The target is the cyanovirin-N homolog from Tuber borchii: MSYADSSRNAVLTNGGRTLRAECRNADGNWVTSELDLDTCIGNPNGFLGWGMQNFSHSSEDIKLEEGGRKLTCRPKTVDGGFRERQGIDLNRIQNVNGRLVFQ

The starting design is a 69-residue minibinder: QPARLNYDLSENAKFDFLSPAERAEFIQILLAMLEKARRRGQVSRARYRRQKRRLEAYLREAERKLAAQ

Folding the sequences together gives this model.
Amino acid sequence: MSYADSSRNAVLTNGGRTLRAECRNADGNWVTSELDLDTCIGNPNGFLGWGMQNFSHSSEDIKLEEGGRKLTCRPKTVDGGFRERQGIDLNRIQNVNGRLVFQ
Amino acid sequence: QPARLNYDLSENAKFDFLSPAERAEFIQILLAMLEKARRRGQVSRARYRRQKRRLEAYLREAERKLAAQ
């Protein structure tokens, strides 16, 4: 289950840290909503992880792929290098009555 | 009052797109984070044990796949 099942026109803003989409609410109307992914995704030593923070502060070339279902980037490691492009399935972001929510 | 760990870290180990070696490395990082949260009082004993058990099972699976390559 993903926000993408009931949302459209998903894009990244603010250099890739913010997810913006038009989300269908309970009344059937499309509502623009944003979620700051730095509140829910982190960079544990060159991987991308949920329940963490600030992934964008140490990641480059942040992209939204697979119709908005996957976030990819090049995260830095603690040693200062970059890992090969990493991805995280955005299956923890839901559309709750027109609002993007991390659960 | 210490900040609570509100997200089950073992949910991060469900990603299928990492190689077995990458998955094993990531899971060990998650286990280290969980242990740190335990020491800081940021996770209950029950939640700690459940997450640790799940992460260790995922680690064994990743290691089994790596050994089969």

The site consists mostly of target loops, including the stretch from P44 to M52, with a few strand residues such as I88 and F102. The binder's first helix lies against target W50, G51 and R92. The loop that follows reaches I88, and the second helix covers F47 and M52.

All structures and binding effects described here are computed, and none has been measured. Each round makes one replacement in the parent sequence, the best design up to that point.

## Round 1: F15→Q

Binder F15, in the loop, rests against target W50 and I88. With glutamine here, predicted binding is slightly improved, and the replacement is kept. Q15 gives up that packing and hydrogen-bonds to the backbone of target D89, while binder F26 leaves target P44. A polar side chain may suit this position because the target's backbone is within reach.

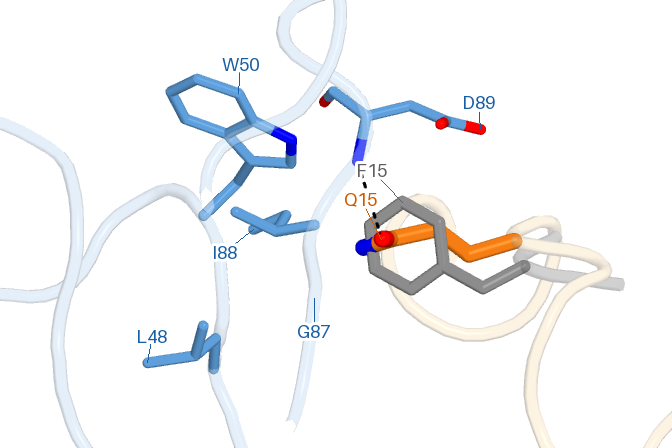
F15→Q, with the old side chain in gray, the new one in orange and target L48, W50, G87, I88 and D89 in blue. In every panel, a dashed line is a polar contact in that particular model; only those that persist from model to model count as bonds in the text.

## Round 2: N6→L

Binder N6, in the first helix, has no lasting contact with the target. Predicted affinity rises with leucine, which joins the parent sequence. L6 makes no regular contact either, but its neighbors rearrange. Binder R4 meets target F102 and binder D8 meets target G51, while binder Y7 loses target W50, G51 and its hydrogen bond to R92. Leucine forms helices more readily than asparagine, so it may act by steadying this one.

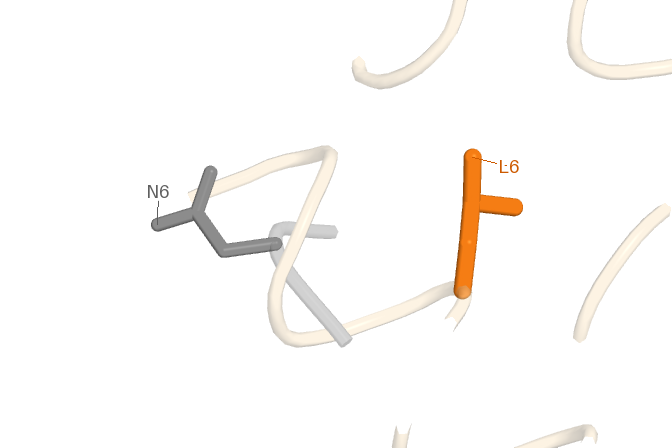
N6→L, with the old binder laid onto the new pose and no target residue close enough to draw.

## Round 3: D8→L

Binder D8 now touches target G51 and forms a salt bridge with R92. Leucine leaves predicted binding essentially unchanged, so D8 stays. L8 lies against target W50 and F102, and the new nonpolar contact may roughly repay the loss of the salt bridge.

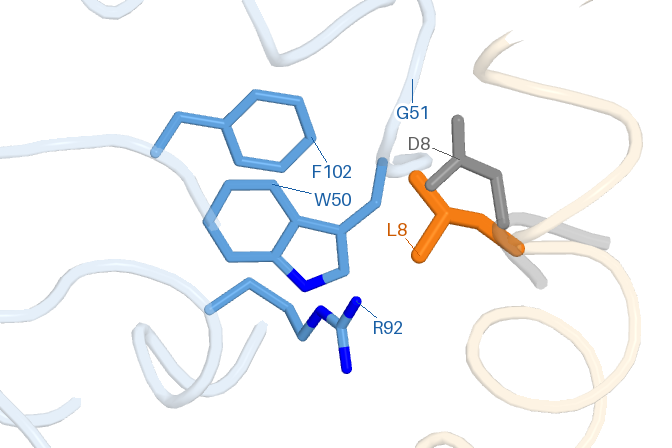
D8→L beside target W50, G51, R92 and F102.

## Round 4: K36→E

Binder K36, in the second helix, has no consistent partner on the target. Reversing its charge is predicted to be tolerated without benefit, and the parent sequence stands. E36 finds no partner either, which probably explains the indifference.

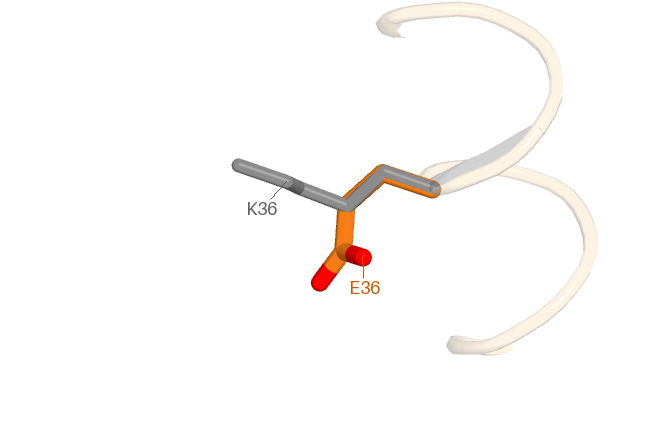
K36→E, with no target residue near enough to show.

## Round 5: P20→Y

Binder P20 sits early in the second helix and does not engage the target. Tyrosine is disfavored by the calculation and is dropped. Y20 also stays off the target, but binder F17 moves from target I88 to Q86, and binder D16 nears the like-charged target D89. Proline often suits the start of a helix, and here it may help position the preceding loop.

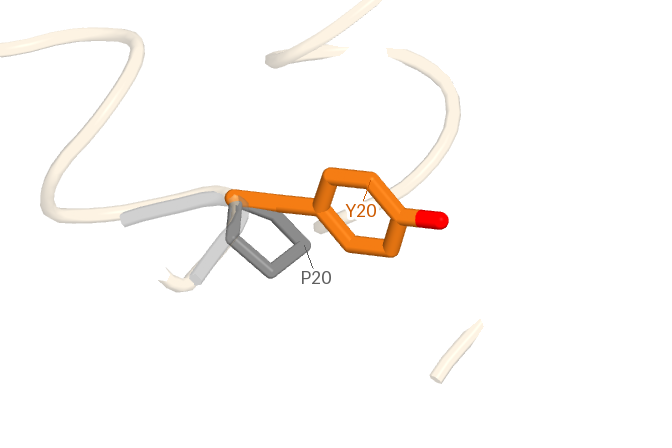
P20→Y, with no target residue within drawing range.

## Round 6: F17→T

In the loop, binder F17 contacts target K70, G87, I88 and D89. Predicted affinity holds about level with threonine, and F17 is retained. T17 touches only G87, but also hydrogen-bonds to its backbone. That bond may offset the loss of the ring's broader packing.

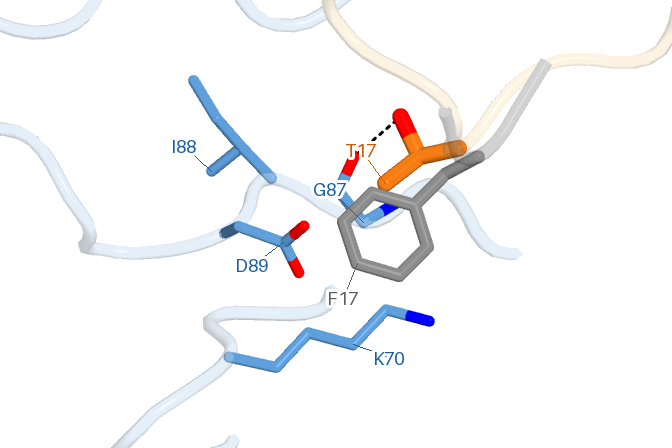
F17→T beside target K70, G87, I88 and D89.

## Round 7: Q15→M

In the current parent sequence, binder Q15 hydrogen-bonds to the backbone of target L48 and touches I88. Predicted binding is reduced with methionine, so Q15 remains. M15 keeps the I88 contact but loses the bond, and contacts along the first helix also shift. Since both phenylalanine and methionine fare less well than glutamine, the amide is probably what matters here.

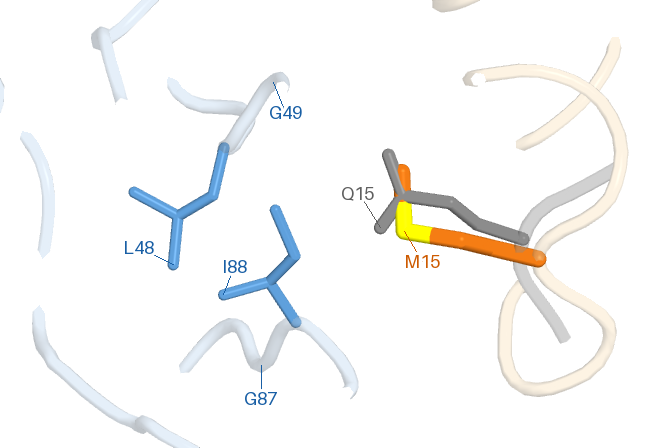
Q15→M with target L48, G49, G87 and I88.

## Round 8: F26→Y

Binder F26, in the second helix, lies against target P44 and F47. The calculation has no real preference between the two rings, and F26 stays. Y26 preserves this packing and adds a hydrogen bond to the backbone of target L48, while binder F17 trades target I88 for R85 and Q86. The new bond may only repay the cost of taking a hydroxyl out of water.

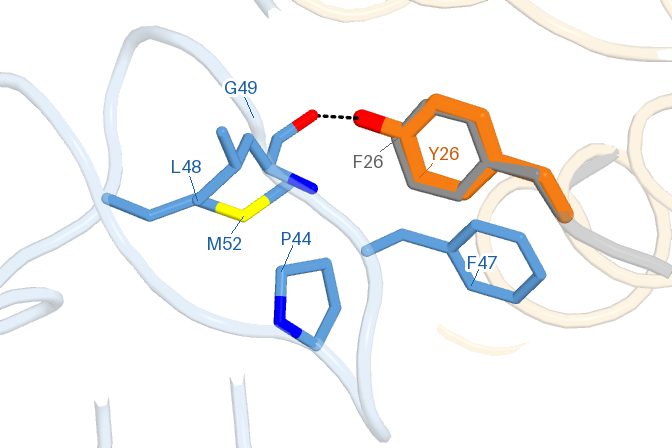
F26→Y among target P44, F47, L48, G49 and M52.

## Round 9: L18→N

Binder L18, in the loop, leans on target F47. Asparagine is predicted to be slightly advantageous and is carried forward. N18 contacts target E84 and hydrogen-bonds to the backbone of R85. The binder also shifts on the target, and its Y7 regains W50, G51 and the hydrogen bond to R92. The new backbone bond is a plausible source of the gain, though the shift may contribute.

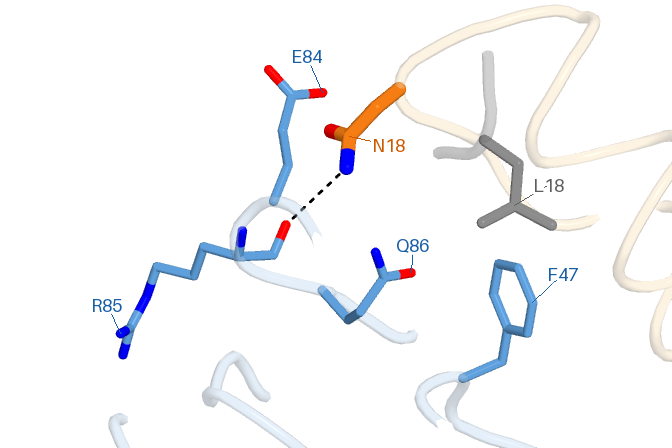
L18→N with target F47, E84, R85 and Q86.

## Round 10: L66→E

Binder L66 belongs to the third helix and lies outside the interface. Predicted binding is about the same with glutamate, which is not adopted. E66 also remains clear of the target, so the site probably senses little of the change.

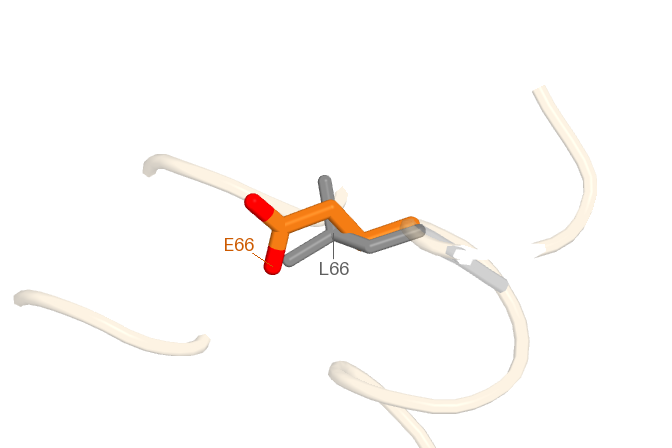
L66→E, too far from the target for any of its residues to be drawn.

## Round 11: Y7→V

Binder Y7 touches target W50, G51, R92 and F102, and hydrogen-bonds to R92. Valine is predicted to be tolerated but no better, so the parent sequence keeps Y7. V7 reaches the same residues without the bond, while binder L6 gains contact with target G51 and binder N18 bonds to target E84. Neither the ring nor its hydroxyl appears essential as long as the packing survives.

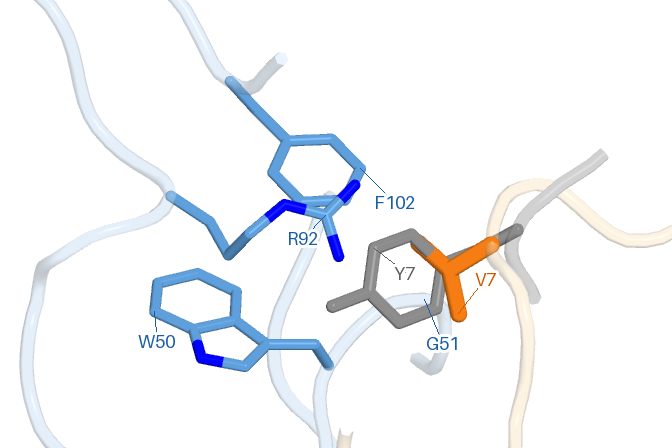
Y7→V beside target W50, G51, R92 and F102.

## Round 12: N12→F

Binder N12, in the first helix, sits against target G49 and W50 and hydrogen-bonds to the W50 backbone. Predicted affinity falls with phenylalanine, and N12 is retained. F12 contacts target W50, G51 and R92, while binder Y7 loses its hold on W50 and R92. The ring cannot make the backbone bond, and its bulk probably displaces Y7 as well.

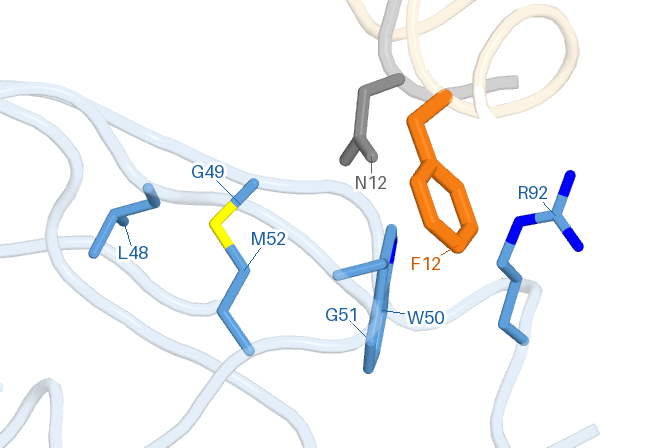
N12→F among target L48, G49, W50, G51, M52 and R92.

## Round 13: L30→Y

Binder L30, in the second helix, only grazes target M52. Tyrosine is predicted to be severely damaging and is discarded. Y30 meets target P44, which binder F26 loses, and binder I29 reaches target N45. These contacts alone do not explain so large an effect. One possibility is that leucine supports the binder's own core, where a larger, more polar ring fits poorly.

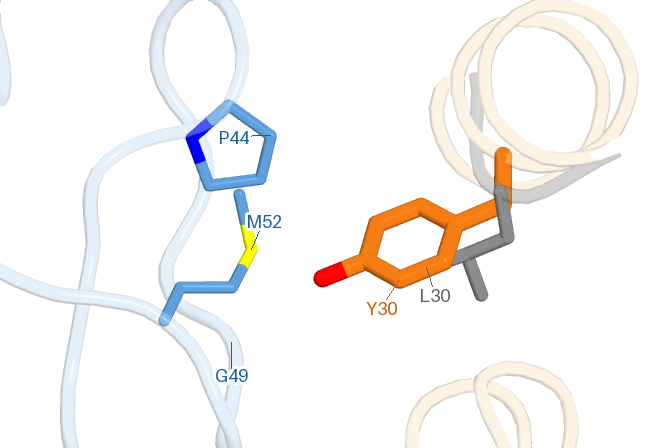
L30→Y with target P44, G49 and M52.

## Round 14: Y7→P

Binder Y7 still lies against target W50, G51, R92 and F102, with its hydrogen bond to R92. The calculation disfavors proline, and Y7 stays. P7 has just a glancing contact with G51. Valine also lacks the hydrogen bond yet is tolerated, so the likelier causes are the lost packing and proline's tendency to disrupt a helix.

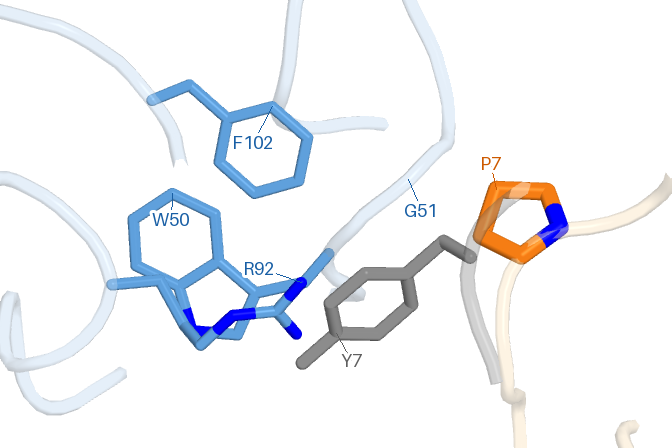
Y7→P beside target W50, G51, R92 and F102.

## Round 15: R47→E

Binder R47, in the third helix, makes no sustained contact with the target. Predicted binding is improved by glutamate, which enters the parent sequence. E47 is also outside the interface, and the contact changes appear in the first helix. Binder D8 forms a salt bridge with target R92, and binder R4 reaches target F102, close to the like-charged R92. Binder Y7 again loses target W50, G51 and its hydrogen bond. No direct contact explains the gain, though glutamate may ease repulsion within an arginine-rich helix.

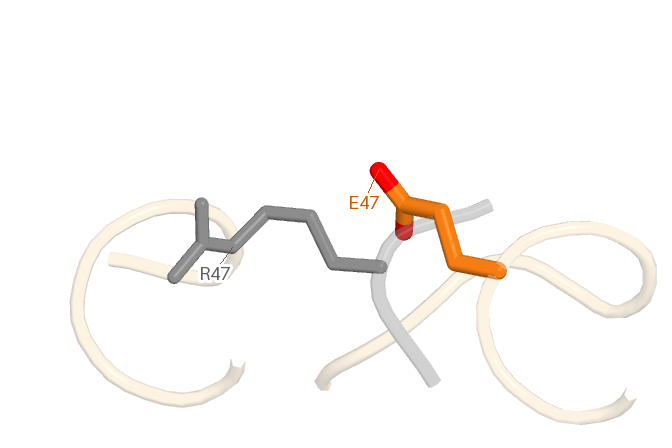
R47→E, with no target residue close enough to draw.

## Round 16: N18→P

Binder N18 touches target E84 and hydrogen-bonds to the backbone of R85. With proline, predicted affinity falls slightly, so N18 remains. P18 has no persistent contact with the target. Neither proline nor leucine has a side chain that can hydrogen-bond, which fits a modest contribution from the asparagine amide.

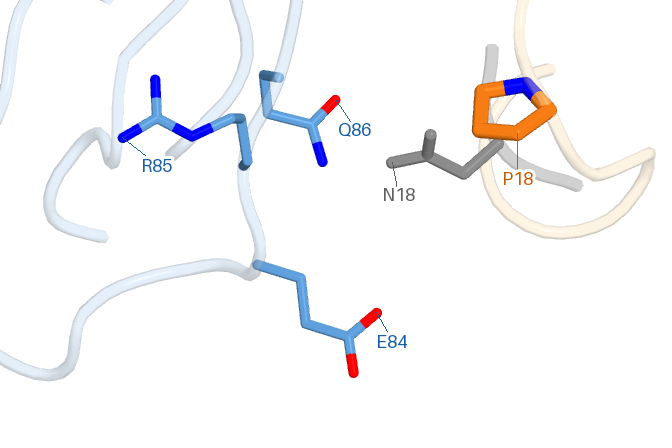
N18→P with target E84, R85 and Q86.

## What the target favors

The best design of the series carries N6→L, F15→Q, L18→N and R47→E, and its predicted binding is greatly improved over the start, with an interface modelled at high confidence.

Its sequence is: QPARLLYDLSENAKQDFNSPAERAEFIQILLAMLEKARRRGQVSRAEYRRQKRRLEAYLREAERKLAAQ

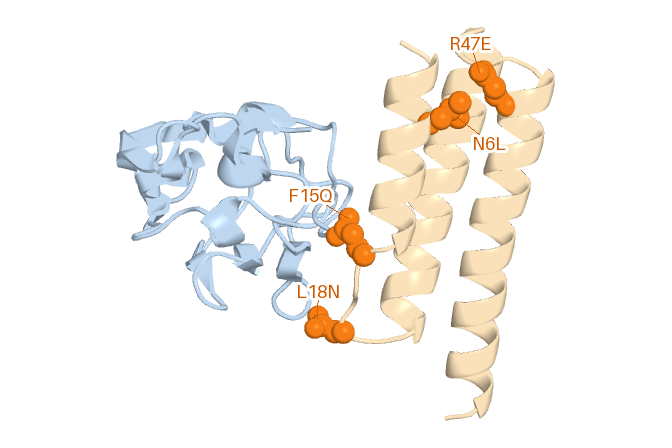
The final complex, with the target in pale blue, the binder in pale orange and the side chains that differ from the start as orange spheres.

The predictions favor a binder that surrounds the target's nonpolar side chains and offers amides to its backbone. Binder F17, E22, E25, F26 and I29 gather around target F47, with I29 also on target P44 and binder M33 on target M52. Amides are preferred over the nonpolar alternatives tried at binder positions 12, 15 and 18, where they bond to the backbone of target W50, L48 and R85, respectively. Acidic binder residues D8 and E25 pair with target R92 and R83, although leucine does about as well at position 8.

Binder position 7 accepts tyrosine or valine, position 17 phenylalanine or threonine, and position 26 phenylalanine or tyrosine. Away from direct contact, the calculation favors leucine at 6 and glutamate at 47, perhaps through their effects on the binder's own helices. It disfavors giving up the backbone-binding amides, placing proline at 7 or 18, and exchanging P20 for tyrosine, and it most strongly disfavors tyrosine in place of L30.